# Side-chain replacements in a minibinder for MobC

The target is the plasmid mobilization relaxosome protein MobC from a Cyclobacteriaceae bacterium.

Target sequence: MARRKSPYPEQLLTRHIQTKVTEEVYQRLDELRGKSDCQTIGELARRILSKDKITLFHKDASLDGPMEELTSIRKELKAIGTNINQITHSFHLATTDTKKNFQALRIVEEYKKVGLRVDKLFELITQLSRKWLQK

Starting binder sequence: DKMRRILEVILEILRILLEPLRPIAGVLEESIEIFRANRPSLTEEEIEFGEYAIEVIEEIKGSMEELAEVLEMVEEKKKQA

Predicted structure:
Amino acid sequence: MARRKSPYPEQLLTRHIQTKVTEEVYQRLDELRGKSDCQTIGELARRILSKDKITLFHKDASLDGPMEELTSIRKELKAIGTNINQITHSFHLATTDTKKNFQALRIVEEYKKVGLRVDKLFELITQLSRKWLQK
Amino acid sequence: DKMRRILEVILEILRILLEPLRPIAGVLEESIEIFRANRPSLTEEEIEFGEYAIEVIEEIKGSMEELAEVLEMVEEKKKQA
């Protein structure tokens, strides 16, 4: 009885490569493996080196854009809050009603900046709510 | 996992929004007291600012209530995720 050999000898794994990576690199590769159609880190590494196509699950990628926008809003609001604290301090130090009213005008301008960021935040929340309901 | 992180950032932003609204409202409320104390001598521009400040304070109070409601909804959604 004749045994059938593989008809694709060029697909046989014939050479061994061994190396070490840092723990950080290993964790990144294992995280990528978990998001992919690869069963092991070795399989993932081989397909990367061979420039073979790797199928990735896209759920996490669909959230990268909103996360960047949220991070920017958080940074901008912290800066606005710092400005508001400075204006509030100047308001309380002012010695005349005219000087106090000037600081109140300044604080209204910062309030308008807050409103712009609130509008963007609610747009993002609405966008995310639609994705959550699709589940 | 990533959804939970996004909800946490949204919660942080909502709490950060409440921080500046209180000082803004406080400054404007004190300005209204100045407005009322000086009413006979105010210029037309000062009167218009005082009326505008009253509107802004009411808007801020409504916004704080809405933000608190949204914060509660996001917290509940985070527990479900």
């Amino acid at each position: 009885m004749a045994r059938r050999k593989s008809p694709y000898p060029e697909q046989l794994l014939t050479r061994h490569i061994q190396t070490k990576v840092t723990e950080e690199v290993y964790q990144r590769l294992d995280e990528l493996r978990g998001k992919s159609d690869c069963q092991t880190i070795g399989e993932l590494a081989r397909r990367i080196l061979s420039k073979d196509k790797i199928t990735l699950f896209h759920k996490d990628a669909s959230l990268d854009g909103p996360m960047e926008e949220l991070t920017s809003i958080r940074k901008e609001l912290k800066a606005i809050g710092t400005n508001i604290n400075q204006i509030t301090h100047s308001f309380h130090l002012a010695t005349t009603d005219t000087k106090k009213n000037f600081q109140a005008l300044r604080i209204v301008e910062e309030y308008k900046k807050v409103g712009l960021r609130v509008d963007k935040l609610f747009e993002l929340i609405t966008q995310l709510s639609r994705k959550w309901l699709q589940k | 996992d990533k959804m939970r992180r996004i909800l946490e950032v949204i919660l942080e932003i909502l709490r950060i929004l409440l921080e500046p609204l209180r000082p803004i409202a406080g400054v404007l409320e004190e300005s209204i007291e100045i407005f009322r104390a000086n009413r006979p001598s105010l210029t037309e521009e000062e009167i218009e600012f005082g009326e505008y400040a009253i509107e802004v304070i009411e808007e801020i109070k409504g916004s704080m209530e809405e933000l608190a409601e949204v914060l509660e909804m996001v917290e509940e959604k985070k527990k479900q995720a």

All structures and binding effects here are computed, not measured, and may be mistaken.

## Around target Phe91 and Arg74

The starting binder is the first template, the design against which mutants are compared. E30T and S31L replace helix 1 residues Glu30, which rests on target Phe91, and Ser31, which grazes target Phe91, Asn101 and Ala104. The pair is predicted to weaken binding greatly, and no reliable pose emerges. Leucine may be too large for the space serine occupies.

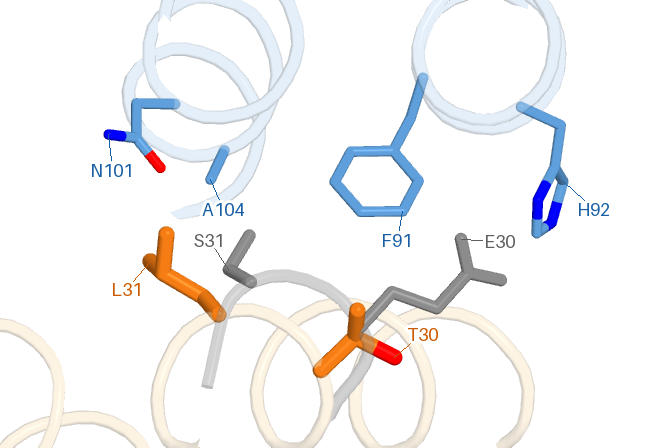
S31L and E30T beside target Phe91, His92, Asn101 and Ala104, with old side chains gray, new ones orange and target residues blue. Throughout, dashed lines are the polar contacts of just the one model drawn; the text goes by what most predictions agree on, which may be fewer bonds.

The next mutant combines S31I with F49L and E59Y in helix 2. Binder Phe49 covers target Ala104, Leu105 and Val108, while Glu59 hydrogen-bonds to target Tyr111. The modelled interaction gets much weaker, with an uncertain pose. Crowding at position 31 is again plausible, although either helix 2 replacement could be responsible.

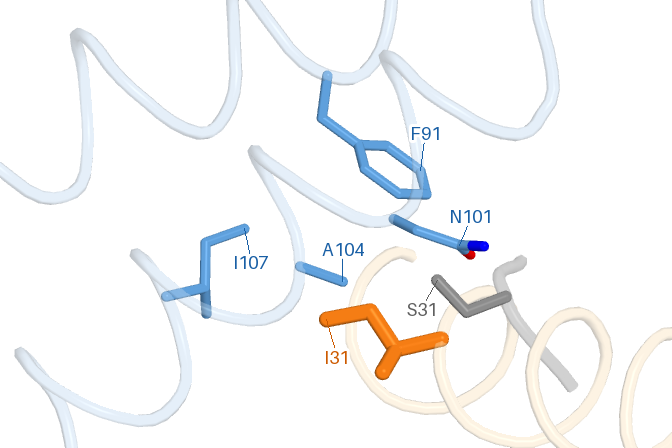
S31I with target Phe91, Asn101, Ala104 and Ile107.

K2Y, E12K and I13W alter the early part of helix 1. Lys2 forms a salt bridge with target Asp64, Glu12 pairs with target Arg74 and Lys78, and Ile13 sits among target Leu70, Ile73, Arg74 and Leu121. Predicted binding falls sharply, and the binder cannot be placed with confidence. Lost charge pairs and an oversized tryptophan are both likely costs.

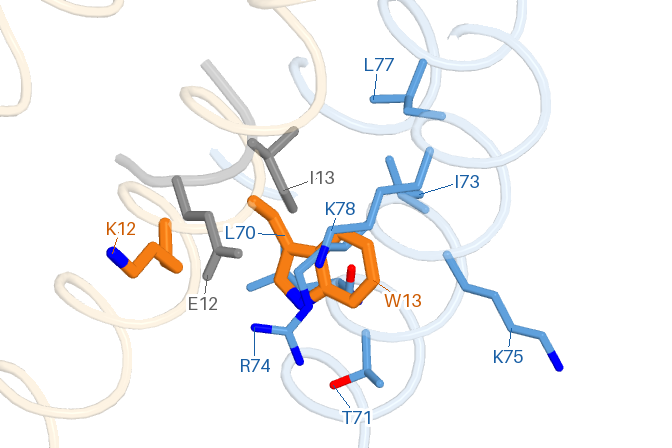
I13W and E12K laid onto the template's pose, near target Leu70, Ile73, Arg74 and Lys78.

R5K, E12R and N38H affect Arg5's slight contact with target Met67, Glu12's salt bridges and Asn38's hydrogen bond to target Asp97. Together they are predicted to weaken binding severely. No dependable pose results, but an arginine facing target Arg74 and Lys78 would probably turn attraction into repulsion.

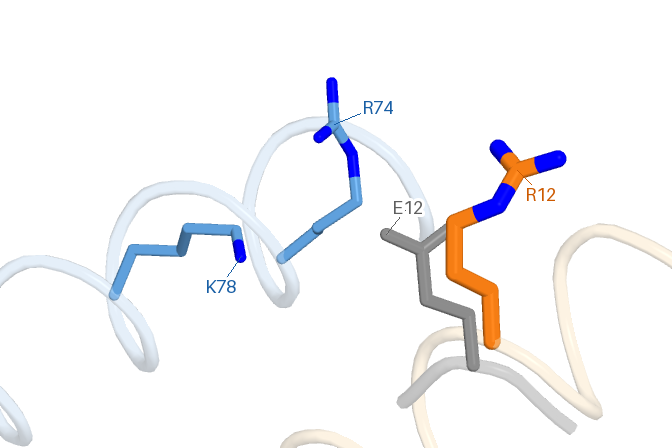
E12R with target Arg74 and Lys78.

V27A and L28F change neighbouring hydrophobic residues. Val27 nestles among target Thr88, Phe91, Ala104 and Ile107, and Leu28 meets target Ile107 and Val108. The modelled interaction is far weaker and its geometry unresolved. Alanine may leave a cavity, while phenylalanine may crowd the adjoining surface.

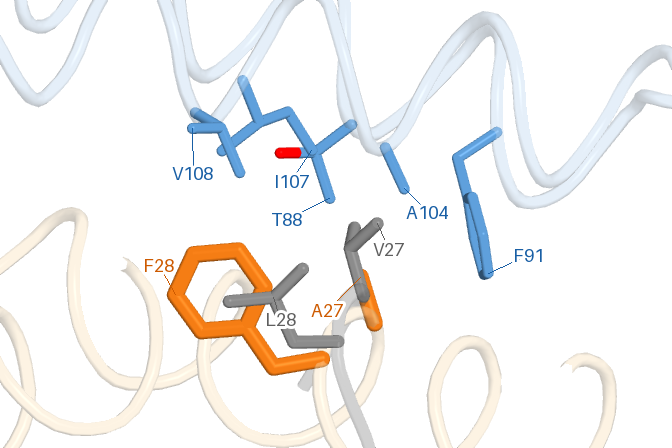
V27A and L28F with target Thr88, Phe91, Ala104, Ile107 and Val108.

Another mutant carries E12F, I34E and L67N. Besides salt-bridging Glu12, it replaces Ile34, which lies against target Asp97 and Lys100, and helix 2's Leu67, which touches target Phe122. A large predicted weakening follows, without a trustworthy pose. Each replacement could contribute, by removing a charge pair, bringing an acid near target Asp97 or making a hydrophobic contact polar.

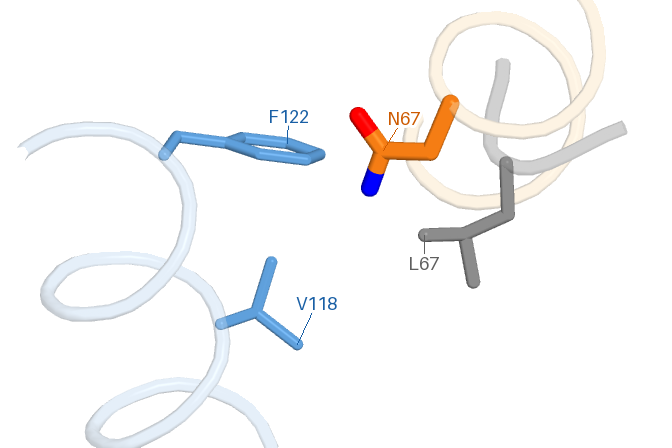
L67N laid onto the template's pose, near target Val118 and Phe122.

E12I, E30S and F49Y revisit the binder residues facing target Arg74, Phe91 and Leu105, respectively. The modelled interaction again gets much weaker, and placement is doubtful. Loss of the Glu12 carboxylate is a recurring suspect, though tyrosine's hydroxyl may also suit the nonpolar patch poorly.

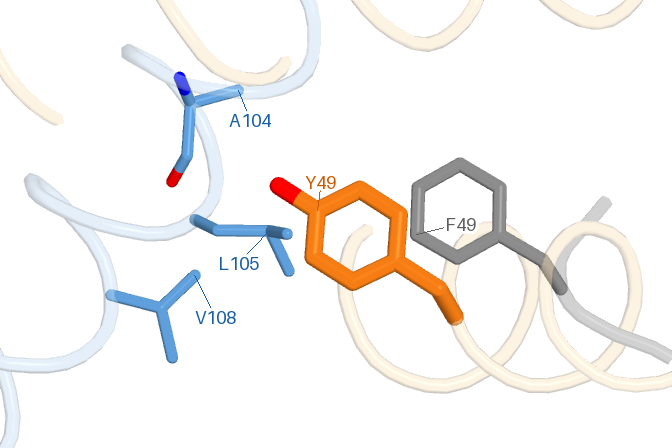
F49Y with target Ala104, Leu105 and Val108.

## Around target Ile107, Tyr111 and Phe122

L14M, I24F and E59D replace Leu14, which touches target Leu121, Ile24, which lies among target Ile84, Ile107 and Tyr111, and Glu59, the hydrogen-bond partner of that tyrosine. This combination is predicted to weaken binding greatly and yields no credible pose. The ring may not fit at position 24, and aspartate may be too short to reach the tyrosine.

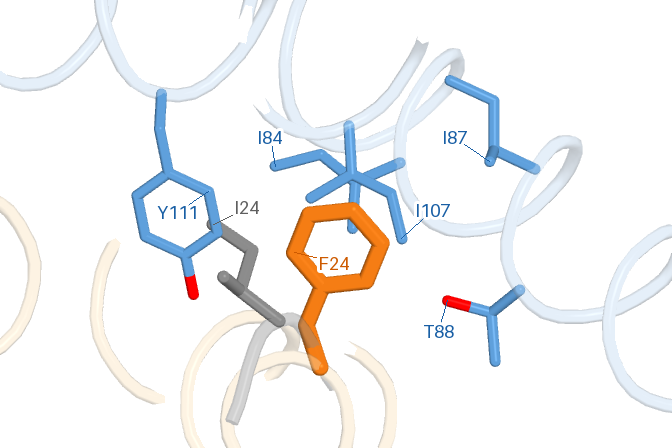
I24F with target Ile84, Ile87, Thr88, Ile107 and Tyr111.

K2N, V27W and K77L involve Lys2's salt bridge to target Asp64, Val27's pocket beside target Ile107, and Lys77's contact with target Trp132. Predicted binding drops steeply, leaving the pose uncertain. Taken with the V27A mutant, this suggests a pocket sized for valine, although neither mutant tests that position alone.

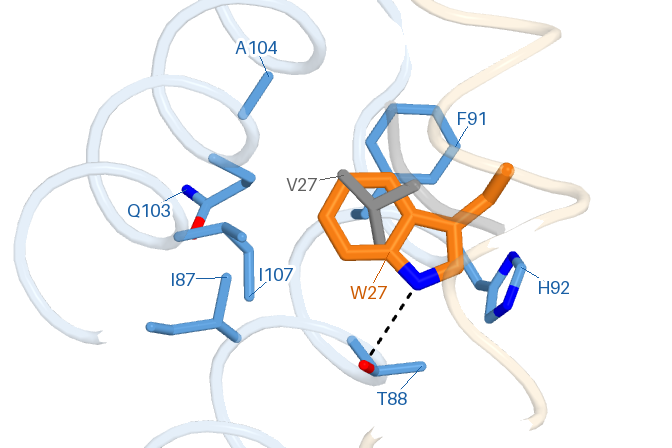
V27W with target Thr88, Phe91, Ala104 and Ile107.

R5W and I24F enlarge Arg5, at the edge of target Met67, and Ile24, beside target Ile107 and Tyr111. The modelled interaction becomes far weaker, with no settled pose. Since both I24F mutants behave this way, crowding at position 24 is a reasonable inference.

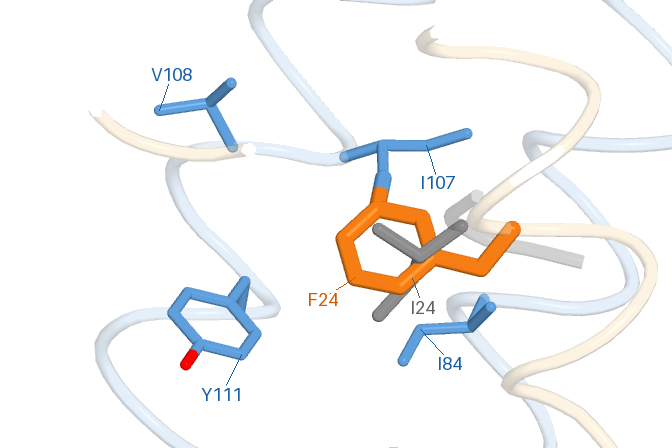
I24F with target Ile84, Ile107, Val108 and Tyr111.

L17I, I34F and L67W exchange hydrophobic residues. Leu17 touches target Leu77 and Val118, Ile34 meets target Asp97 and Lys100, and Leu67 meets target Phe122. Predicted binding is essentially unchanged. Ile17 keeps its partners, and Trp67 additionally reaches target Val114 and Val118. Phe34 no longer touches target Lys100, however, and binder Asn38 loses its hydrogen bond, so gains and losses may cancel.

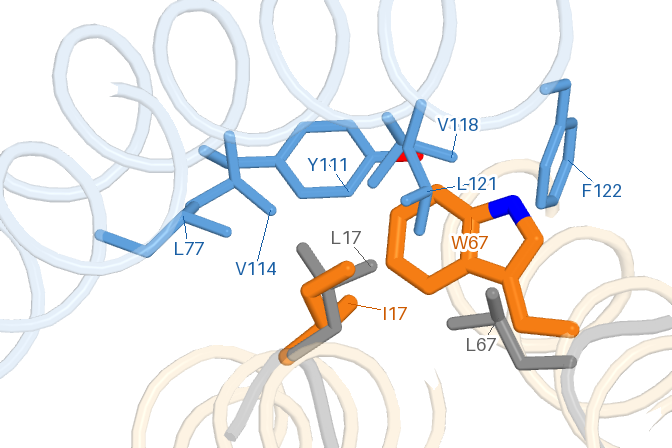
L17I and L67W with target Leu77, Val114, Val118 and Phe122.

L21V, V56I and I60H replace binder residues that all lean on target Tyr111. The mutant is predicted to weaken binding. Val21 has no stable partner, Ile56 shifts to target Val108, and His60 touches target Tyr111 and Lys112. Elsewhere, binder Glu12 loses its bridge to target Lys78, and binder Val27 slips off target Thr88 and Ala104. Poorer hydrophobic cover of the tyrosine may unsettle the wider interface.

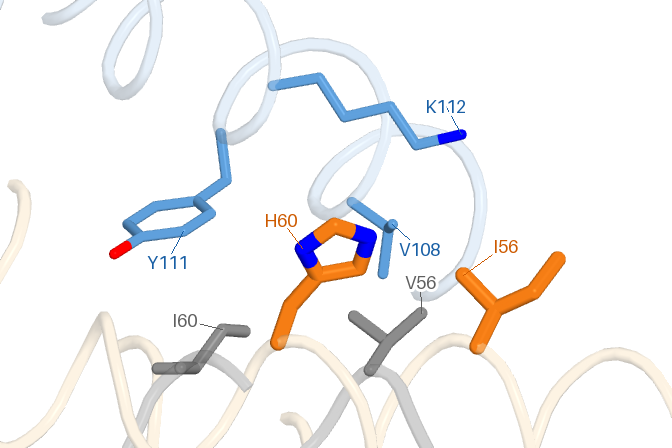
I60H and V56I with target Val108, Tyr111 and Lys112, the old binder laid onto the new pose.

L14V, I16T and I34E change Leu14 on target Leu121, Ile16 on target Leu77 and Lys78, and Ile34 by target Asp97. The modelled interaction gets weaker, and the pose is unreliable. Smaller side chains at positions 14 and 16 probably bury less nonpolar surface, and Glu34 may be repelled by the target aspartate.

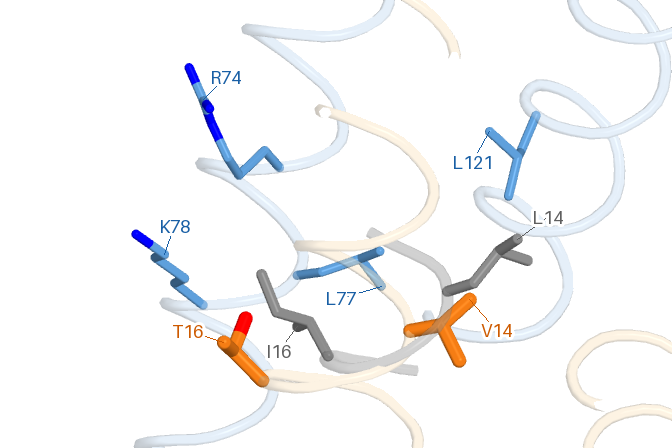
I16T and L14V laid onto the template's pose, near target Arg74, Leu77, Lys78 and Leu121.

N38E, E59Q and L67W affect the hydrogen bonds from Asn38 to target Asp97 and from Glu59 to target Tyr111, along with Leu67's contact with target Phe122. Little changes in predicted binding. Gln59 keeps the hydrogen bond, suggesting that reach matters more than charge there. Trp67 touches target Val118 and Phe122, perhaps offsetting the like charges of binder Glu38 and target Asp97.

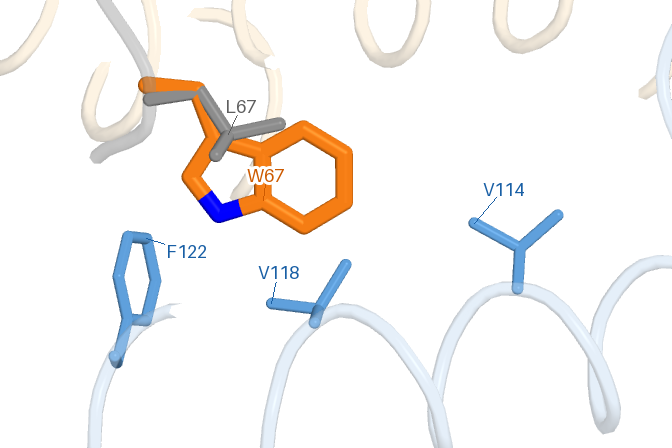
L67W with target Val114, Val118 and Phe122.

## Around target Leu70, Leu77 and Val108

L7F, I13Y and Y52E replace Leu7 on target Trp132, Ile13 between target Leu70 and Leu121, and Tyr52 on target Val108. They are predicted to weaken binding. Phe7 moves to target Ile125 and Leu128, Tyr13 trades target Ile73 for Leu77, and Glu52 forms a salt bridge with target Lys112. Binder Val9 loses target Met67 and Leu70, which suggests that the larger rings displace helix 1 despite new contacts elsewhere.

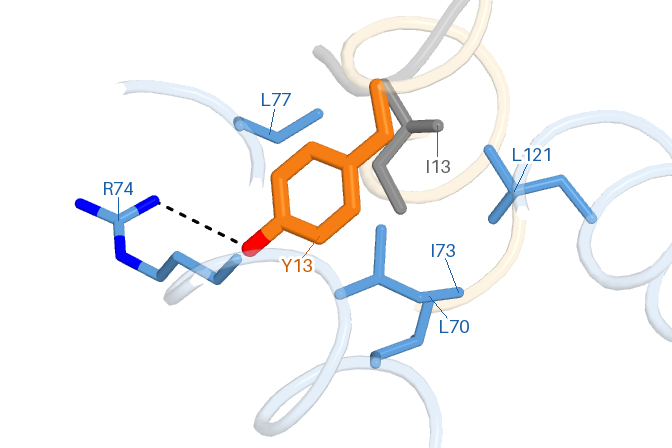
I13Y with target Leu70, Ile73, Arg74, Leu77 and Leu121.

I6L, I13V and I16L alter aliphatic residues along helix 1. Ile6 touches target Leu63 and Met67, Ile13 occupies the site by target Arg74 and Leu121, and Ile16 meets target Leu77 and Lys78. The modelled interaction gets much stronger, and this mutant becomes the template. Leu6 now reaches target Pro66, Met67, Leu70 and Leu128, Val13 retains only target Arg74 and Leu121, and Leu16 adds target Arg74. Binder Leu17 also gains target Arg117, and binder Glu66 gains target Phe122. A smaller residue at position 13 may let the helix seat better, consistent with the aromatic mutants, but no replacement can be credited alone.

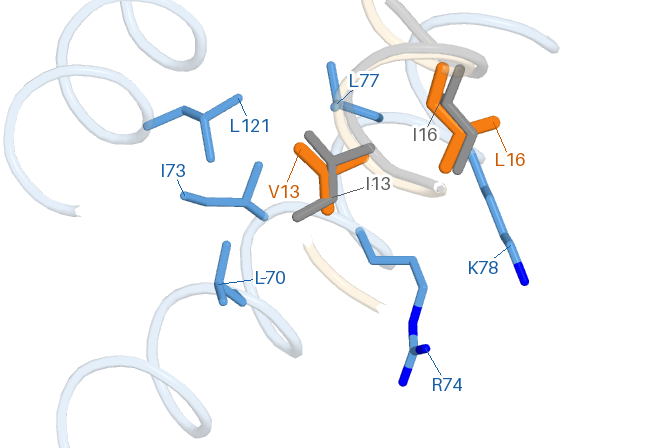
I13V and I16L with target Leu70, Arg74, Leu77, Lys78 and Leu121.

On this template, P20A and V56I replace Pro20, beside target Ile84, and Val56, against target Tyr111. The pair is predicted to strengthen binding, and both are carried forward. Ile56 spans target Val108 and Tyr111, while Ala20 only brushes target Ile84 and Val114. Binder Leu21 gains target Val114, though binder Leu17 loses target Arg117 and binder Leu28 loses target Val108. Removing proline may relax helix 1. V56I also appeared in a mutant with weaker predicted binding, so any benefit from it may depend on retaining binder Leu21 and Ile60.

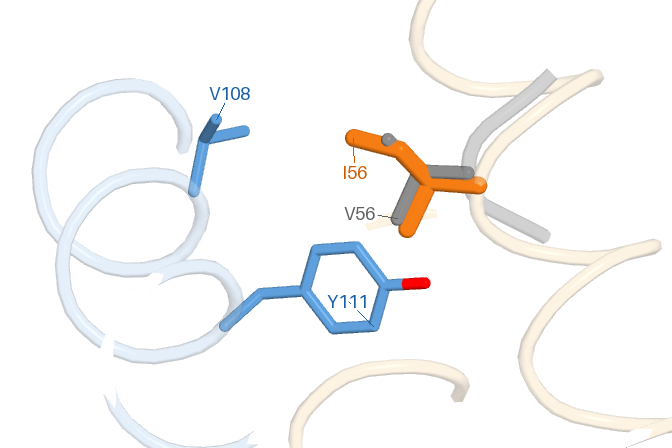
V56I with target Val108 and Tyr111.

L6N and E46D change Leu6, which contacts target Pro66, Met67, Leu70 and Leu128, and Glu46, which grazes target Asn101. The modelled interaction stays about the same, and the template is kept. Asn6 touches only target Met67, and Asp46 has no lasting partner. Binder Leu17 gains target Arg117 and Leu121, and binder Ala20 settles against target Val114, possibly compensating. Leucine at position 6 therefore seems dispensable in this setting.

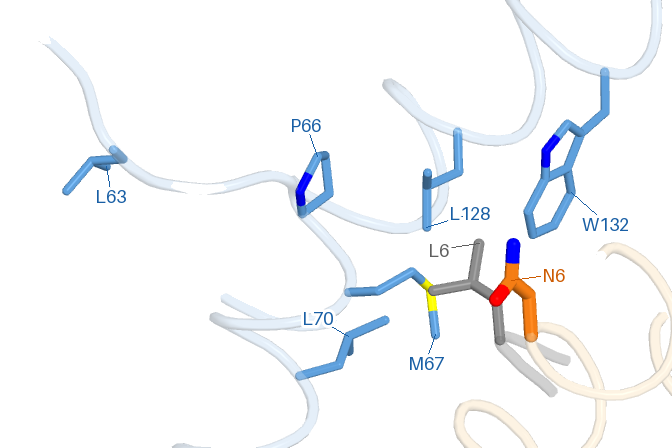
L6N with target Pro66, Met67, Leu70 and Leu128.

## The whole interface

The best design carries I6L, I13V, I16L, P20A and V56I. It is predicted to bind much more strongly than the starting binder, with a confidently modelled interface.

Final binder sequence: DKMRRLLEVILEVLRLLLEALRPIAGVLEESIEIFRANRPSLTEEEIEFGEYAIEIIEEIKGSMEELAEVLEMVEEKKKQA

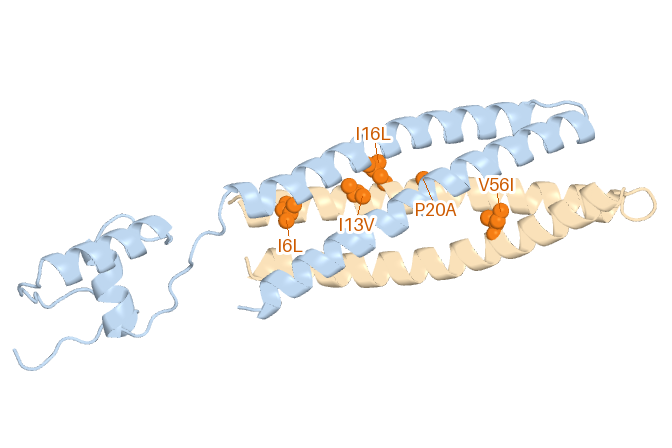
The final complex, with the target pale blue, the binder pale orange and side chains that differ from the start as orange spheres.

The predictions favor a long, closely fitted aliphatic face on binder helix 1, though every mutant combines replacements and single-position preferences remain inferences. Val13, Leu14, Leu16 and Leu17 suit the target surface around Leu77, Val118 and Leu121, with alanine at position 20. Ile24 and Val27 suit the pockets by target Ile107. Binder Leu21, Ile56 and Ile60 supply hydrophobic cover for target Tyr111, and binder Phe49 does the same for target Ala104, Leu105 and Val108.

Among polar residues, the models favor an acid at binder position 12 facing target Arg74 and Lys78, lysine at position 2 facing target Asp64, and glutamate or glutamine at position 59 to reach target Tyr111. Position 6 appears tolerant, and position 67 accepts leucine or tryptophan against target Phe122. The predictions argue against aromatic rings at binder positions 13, 24 and 27, alanine at 27, bulk at 31, an acid at 34 and any loss of negative charge at 12.